# A nanobody against a Salmonella imine deaminase

The target was a reactive intermediate/imine deaminase from Salmonella, with this sequence: MNVIINSPDAPAAVGPYVQAVKANGFIFVSGCIPLEPETNTLCPGGIKEQTRRVMMNLQAVLNADGLKFSHIVKTTCFIRDMNEFPEFNEVYESFFNGQFPARSCIEVCRLPRDALVEIEAIVSQ

The starting binder was a nanobody, numbered here sequentially along its chain: QVQLVESGGGLVQVGGSLRLSCVVSGSTFSNQPVGWYRQAPGKRREMVADIFGASVPVYAGSVKGRFTISRDNAKKTSYLQMNNVKPEDTGVYYCRLGADDPYWGQGTQVTVSS

Structure prediction before any mutation:
């Protein structure tokens, strides 16, 4: 049986998806974009500010099931400009305390709301 | 046991300056992000400033250009320099250590008066 995870501290799902689904010991987290949770509007600023917002939104989803970044086994990161990868990476890595998940990072032409970054995650307990 | 102790809060006049300090004990300070957050009465706690990695500061739009976050790893201390303060800066300021299971201080009150 699949369990839907919903956090009031992360941007509400506004389409045909949920924030995360728990199944067979894994949690599949929908791609987080840098929306402010209260207003569902894009976080202002560049790649540093938006990456922080995405990581905080991801954290809120994890916290809803009592989980931490150390439980993430895989991330897939979508960024608008690979030239900004060093700044993205510096913010991203600070959330893992040196214990990193598997990762793919790719440059994309466009993200929802014209976001600079989107991250999805697979989590294991 | 990790402890975070804020200091430097108090009463300050509009346009004035304050410097907040957060001394950390019981943790390896230098490898963790540090931040300052604030909470006004009846409002949610909000980010004011964060440092990620070696020197990547992020600021709330409302304080950019006026506030500066810094850290001294040798003293295990983070600082928030508040310049040109405004009435909306009034609130309890909390320091934060870490991202993935953060530690919080008890808070220090900042009151901006005209």

All structures and outcomes were computed rather than measured, with each effect resting on a model's assessment of the predicted interface.

The site was mostly helical. Target residues K48, E49 and R52 lay beside E90, V91, S94 and F95, with Q59, K68 and F69 toward one edge. The binder's CDR2 spanned the first two groups, CDR1 met target S94, and CDR3 covered the edge. Each step edited the best design so far, the incumbent.

## CDR2 and CDR3 along the target helices

In step 1, the D50N+F52L variant showed far poorer predicted binding. In CDR2, D50 had formed a salt bridge with target R52, while F52 lay against target R52, V91, S94 and F95. The variant could not be placed reliably, and either the lost charge or the lost ring could have been responsible.

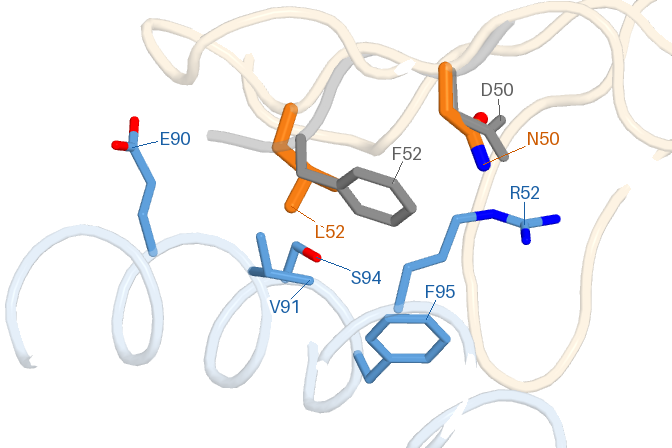
D50N+F52L laid onto the earlier pose near target R52, E90, V91, S94 and F95, with old side chains gray, new ones orange and target residues blue. Each close-up shows one of several predicted models, with close polar atoms joined by dashes; the description keeps to bonds found in a majority of the models.

Under A54S+P57A in step 2, interaction with the target was predicted to be favoured, and this variant became the incumbent. Binder S54 kept the backbone hydrogen bond to target E90. Binder P57 had only grazed target K48, whereas A57 made a backbone hydrogen bond to it. Binder V58 also reached target R52, while binder R96 left target M56. Replacing proline frees a backbone NH and relaxes the chain, which may have helped, although neither edit was tested alone.

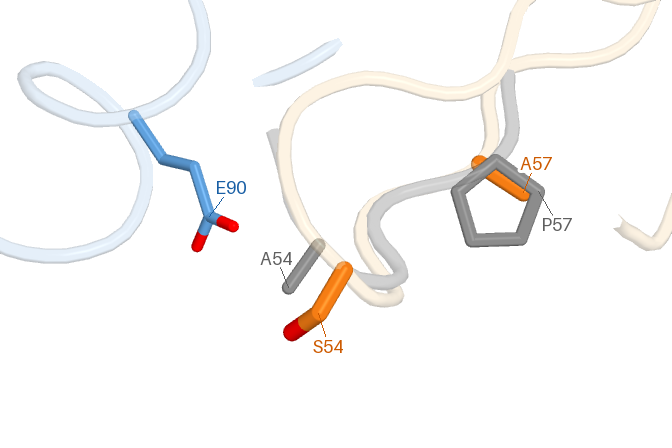
A54S+P57A, shown with target E90.

Step 3 evaluated S54V+A99S, which hurt predicted binding. Binder V54 lost the backbone bond to target E90. In CDR3, S99 kept alanine's contacts with target Q59 and F95 and added a hydrogen bond to the F95 backbone. The branched valine may have cost more than that bond returned, but the two effects were not separated.

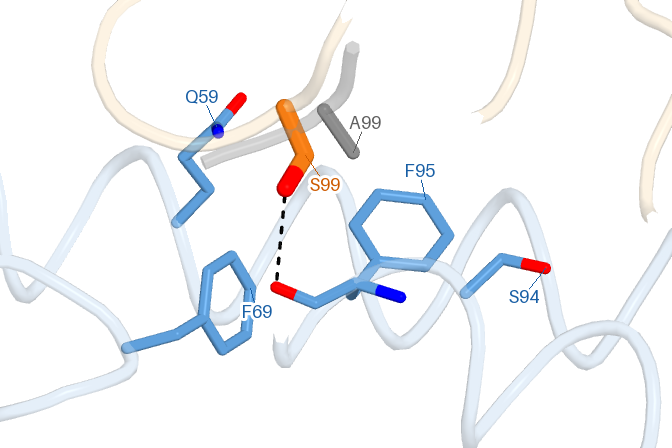
A99S among target Q59, F69, S94 and F95.

The F52S+G53D variant of step 4 showed much poorer modelled binding and had no dependable placement. Serine could hardly cover the surface that binder F52 had occupied, and aspartate introduced a negative charge where binder G53 had skimmed target E90. Both were plausible liabilities.

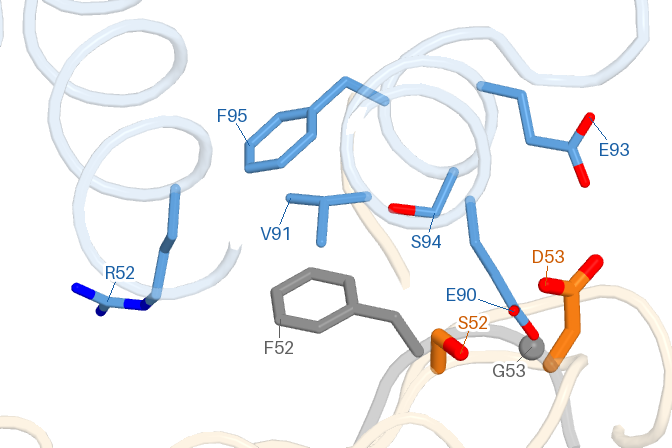
F52S+G53D laid onto the earlier pose, with target R52, E90, V91, E93, S94 and F95.

With A99N alone in step 5, interaction was predicted to be strongly disfavoured. Binder A99 had rested against target F95, with a backbone hydrogen bond to target Q59. No convincing complex emerged for asparagine, suggesting that this partly hydrophobic spot could not accommodate a larger polar group.

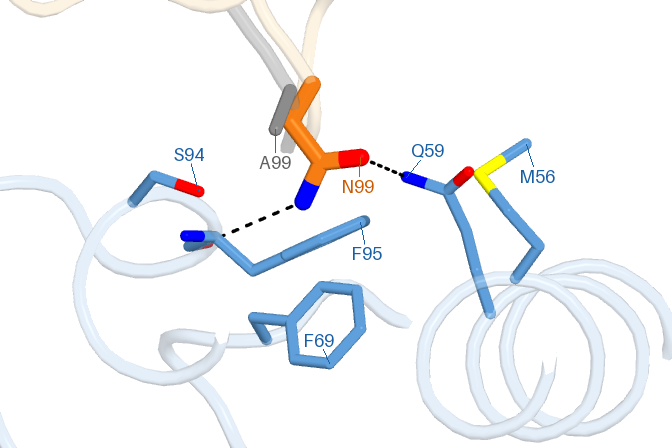
A99N among target M56, Q59, F69, S94 and F95.

Step 6 tested G53N, which hurt computed binding. Like glycine, asparagine only brushed target E90, but binder V58 lost its contact with target R52. Glycine permits backbone angles that most residues resist, so a change in the shape of CDR2 was a reasonable inference.

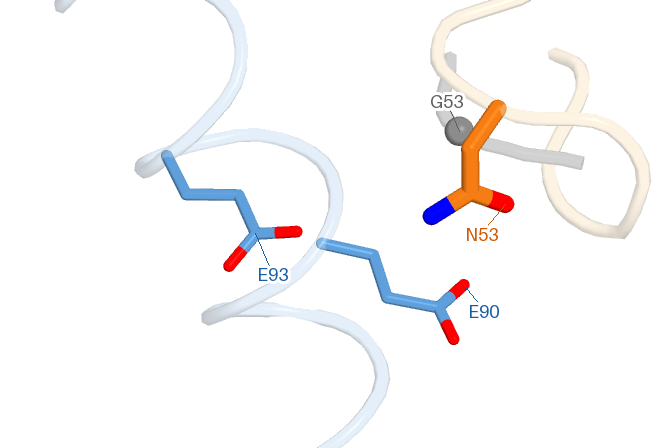
G53N beside target E90 and E93.

In step 7, D50E+V58K showed far poorer predicted binding, leaving the binder's position uncertain. Glutamate kept the charge of binder D50 but lengthened its reach toward target R52. Lysine replaced a compact valine that had nestled against target K48, E49 and R52, two of them positive. A misaligned salt bridge, charge repulsion or both could explain the loss.

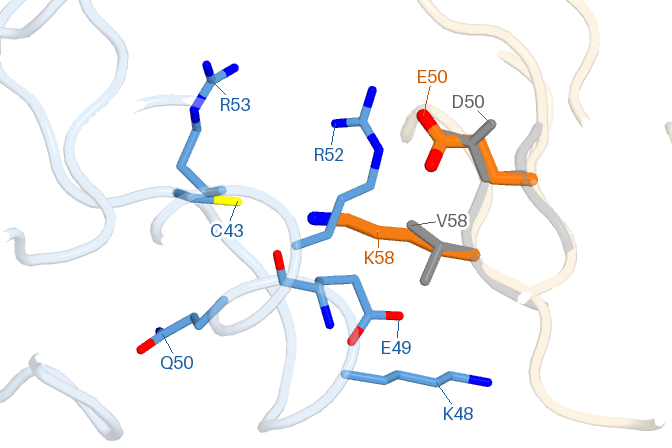
D50E+V58K laid onto the earlier pose, with target C43, K48, E49, Q50, R52 and R53.

Under S55R in step 8, the modelled interaction was disfavoured. Arginine might have paired with target E90, but it made only the glancing contact that serine had. The contacts did not explain the decline.

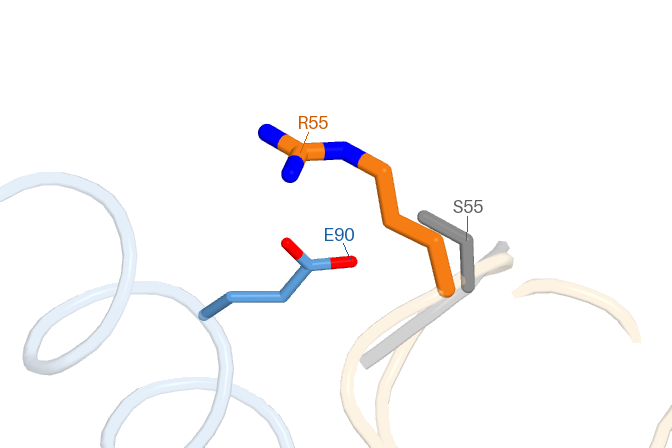
S55R near target E90.

Binding was evaluated in step 9 for V56F+A99G, which hurt the prediction severely and gave no reliable complex. Binder V56 had lain against target K48 and E90, where phenylalanine may have been too bulky. Glycine at binder position 99 removed the methyl group near target F95 and probably loosened CDR3.

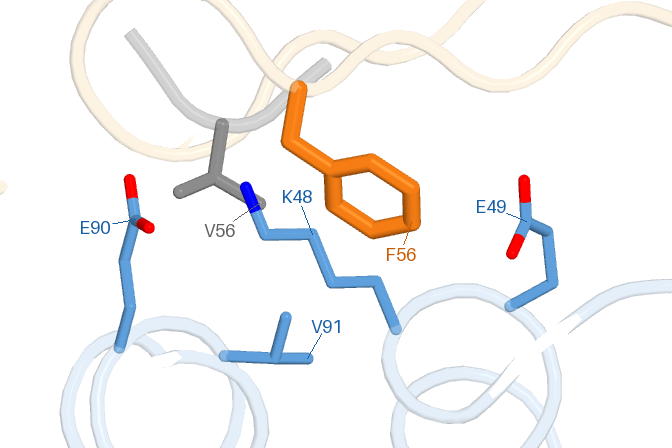
V56F with target K48, E49, E90 and V91.

The single G53D variant in step 10 showed far poorer computed binding and could not be positioned with confidence. This edit was therefore damaging even with binder F52 intact. Since the similarly sized asparagine had cost less, repulsion from target E90 probably added to the penalty for losing glycine.

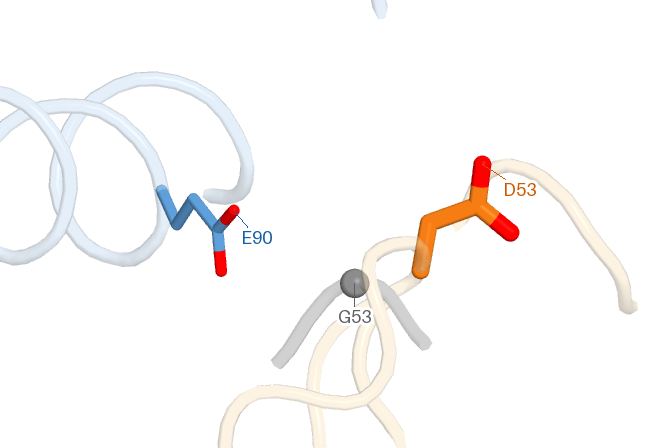
G53D beside target E90.

Under D50Q+F52N in step 11, interaction was predicted to be heavily disfavoured, with no settled binding geometry. Neutral amides replaced both the acid paired with target R52 and the ring against target V91 and F95. Amides can form hydrogen bonds, but they supply neither an ion pair nor a broad hydrophobic face.

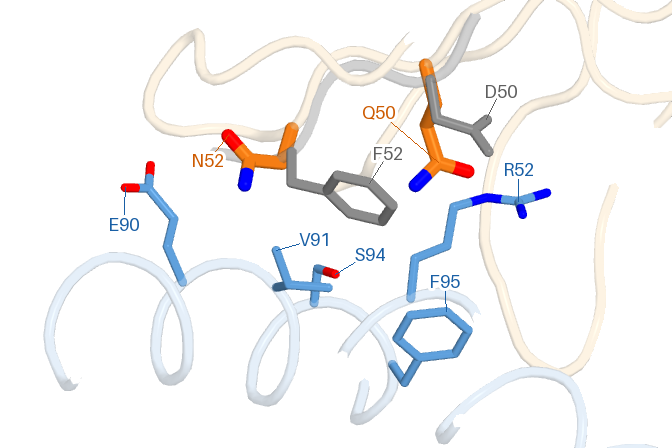
D50Q+F52N laid onto the earlier pose, with target R52, E90, V91, S94 and F95.

Step 12 examined F52W+D100N, which greatly hurt modelled binding. Tryptophan kept binder position 52 aromatic but enlarged it. In CDR3, D100 had leaned on target K68 and F69 and hydrogen bonded to the F69 backbone, and asparagine removed its charge. Without a trustworthy structure or separate variants, crowding could not be distinguished from lost attraction.

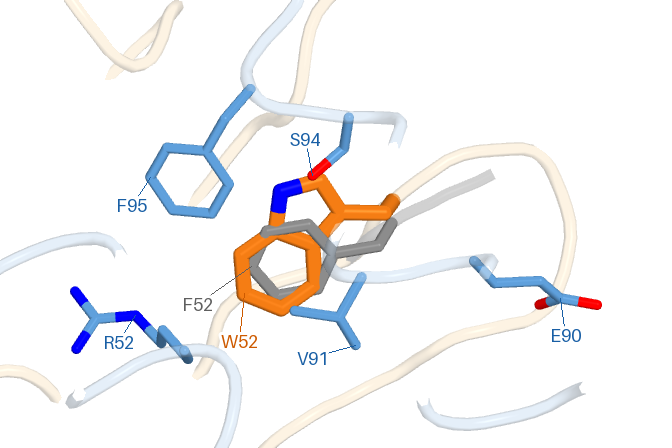
F52W with target R52, E90, V91, S94 and F95.

## CDR1 and the other loops around target E90, S94 and K68

In step 13, the P33I variant showed better predicted binding and became the incumbent, retaining A54S+P57A. In CDR1, P33 had contacted only target S94, whereas isoleucine also reached F95, plausibly extending the hydrophobic contact beside binder F52. Binder A99 gained contact with target F69. Target R52 lost its hydrogen bond to binder Y37, but was also relieved of the nearby positive charge of binder R96.

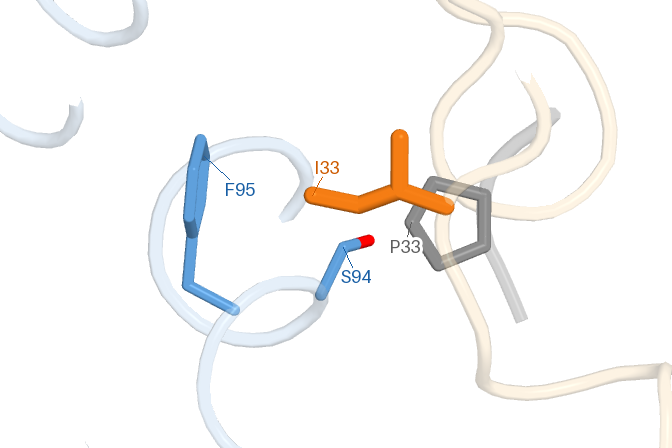
P33I beside target S94 and F95.

With N31G+S54K in step 14, the computed interaction was favoured, and both edits were carried forward. Binder position 31 remained at the fringe of target S94. Binder K54 kept the backbone bond to target E90 and now also lay against that residue. New backbone hydrogen bonds joined binder G53 to target S94, and binder S55 and V56 to target E90. Lysine suited the acidic neighbourhood, although no salt bridge appeared, and either edit could have helped CDR2 settle.

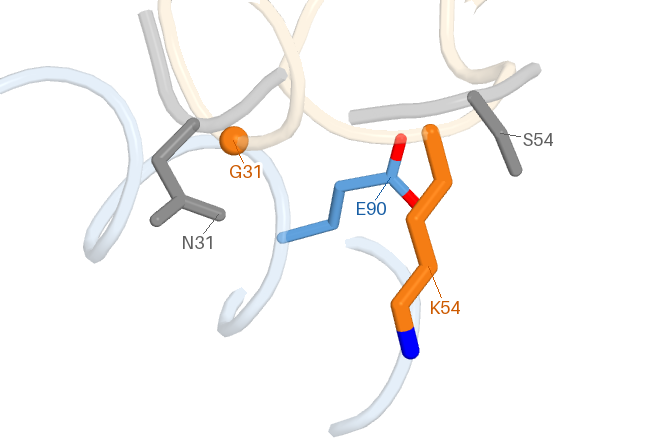
N31G+S54K, shown with target E90.

Step 15 assessed I33P+K54E, which hurt predicted binding badly. The restored proline lost target F95, and binder E54 scarcely met target E90, consistent with repulsion between acids. The backbone bonds from binder G53, S55 and V56 disappeared. Binder Y37 regained its bond to target R52, which evidently did not compensate.

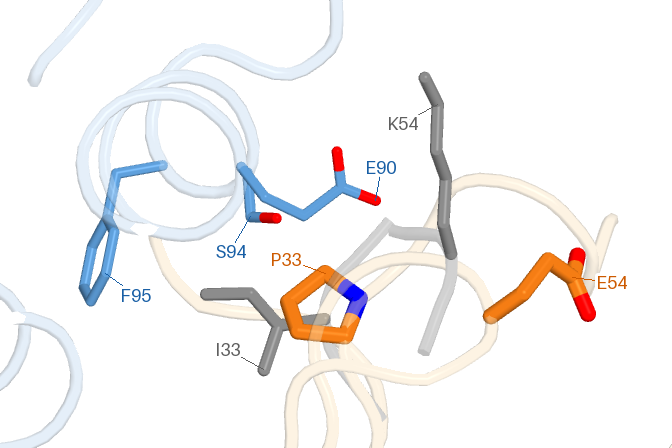
I33P+K54E with target E90, S94 and F95.

The I33S+D101Y variant in step 16 showed much poorer modelled binding. Binder S33 made a backbone-to-backbone hydrogen bond with target S94 but no longer reached F95. In CDR3, Y101 still touched target K68 but could not keep aspartate's salt bridge. CDR2 also loosened, losing the G53 and S55 backbone bonds and the packing of K54 against target E90. Framework contacts returned, from binder Y37 to target R52 and binder R44 to target E38, without rescuing the variant.

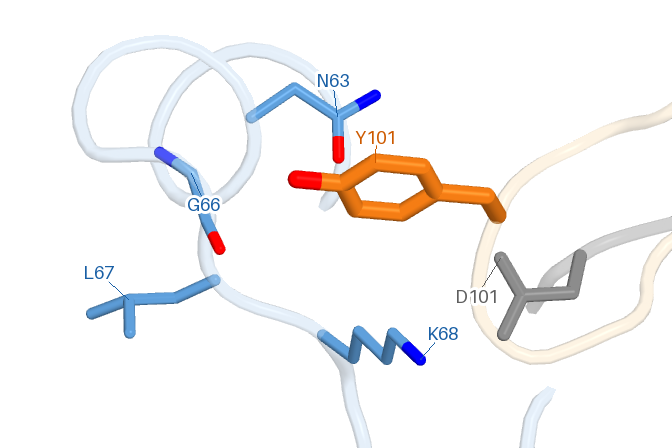
D101Y with target N63, G66, L67 and K68.

Under G31N+A57T in step 17, interaction was predicted to be disfavoured. Locally little changed: binder N31 grazed target S94, and binder T57 kept the backbone bond to target K48. However, target E90 lost its packing with binder K54 and its backbone bond with binder V56, suggesting that one or both edits had shifted CDR2 indirectly.

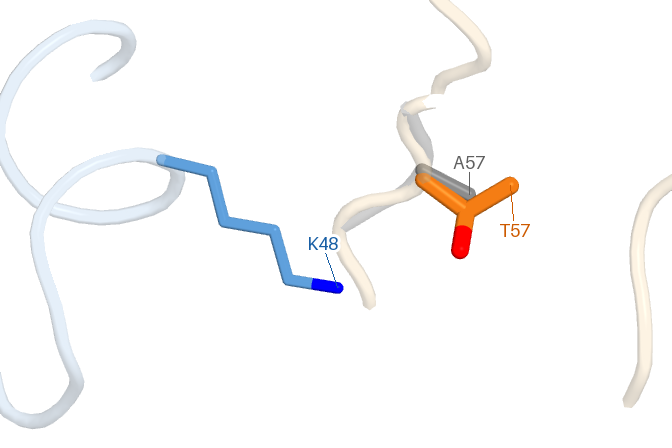
A57T beside target K48.

## The whole interface

The best design was the incumbent from step 14, carrying N31G+P33I+A54K+P57A relative to the start. Its predicted binding was far better than that of the starting nanobody, and its interface was modelled with confidence.

Its sequence was: QVQLVESGGGLVQVGGSLRLSCVVSGSTFSGQIVGWYRQAPGKRREMVADIFGKSVAVYAGSVKGRFTISRDNAKKTSYLQMNNVKPEDTGVYYCRLGADDPYWGQGTQVTVSS

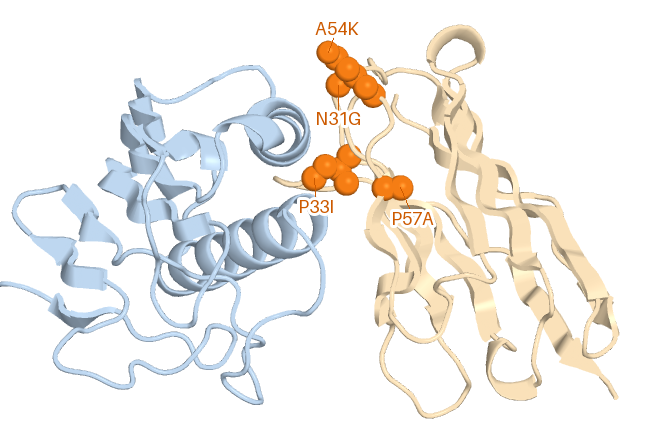
The final complex, with the target pale blue, the binder pale orange and side chains that differ from the start as orange spheres.

The predictions favoured a binder centred on a short acid, D50, paired with target R52, and a phenyl ring, F52, against target R52, V91, S94 and F95. Every replacement of either fared far worse, although always alongside another edit. A hydrophobic side chain at binder position 33, long enough to reach target F95, helped on its own.

Around that centre, the preferred CDR2 lay close enough for backbone hydrogen bonds to target K48, E90 and S94. It had glycine at 53, lysine at 54, serine at 55 and compact residues from 56 to 58, accompanied by G31 in CDR1. The preferred CDR3 kept a small A99 against target F69 and F95, with the acids D100 and D101 beside target K68.

The predictions argued against acids facing target E90, and against asparagine at binder positions 53 or 99 and arginine at 55. Paired edits also cast doubt on extra bulk at binder positions 52, 56 and 57, and on a positive charge at 58.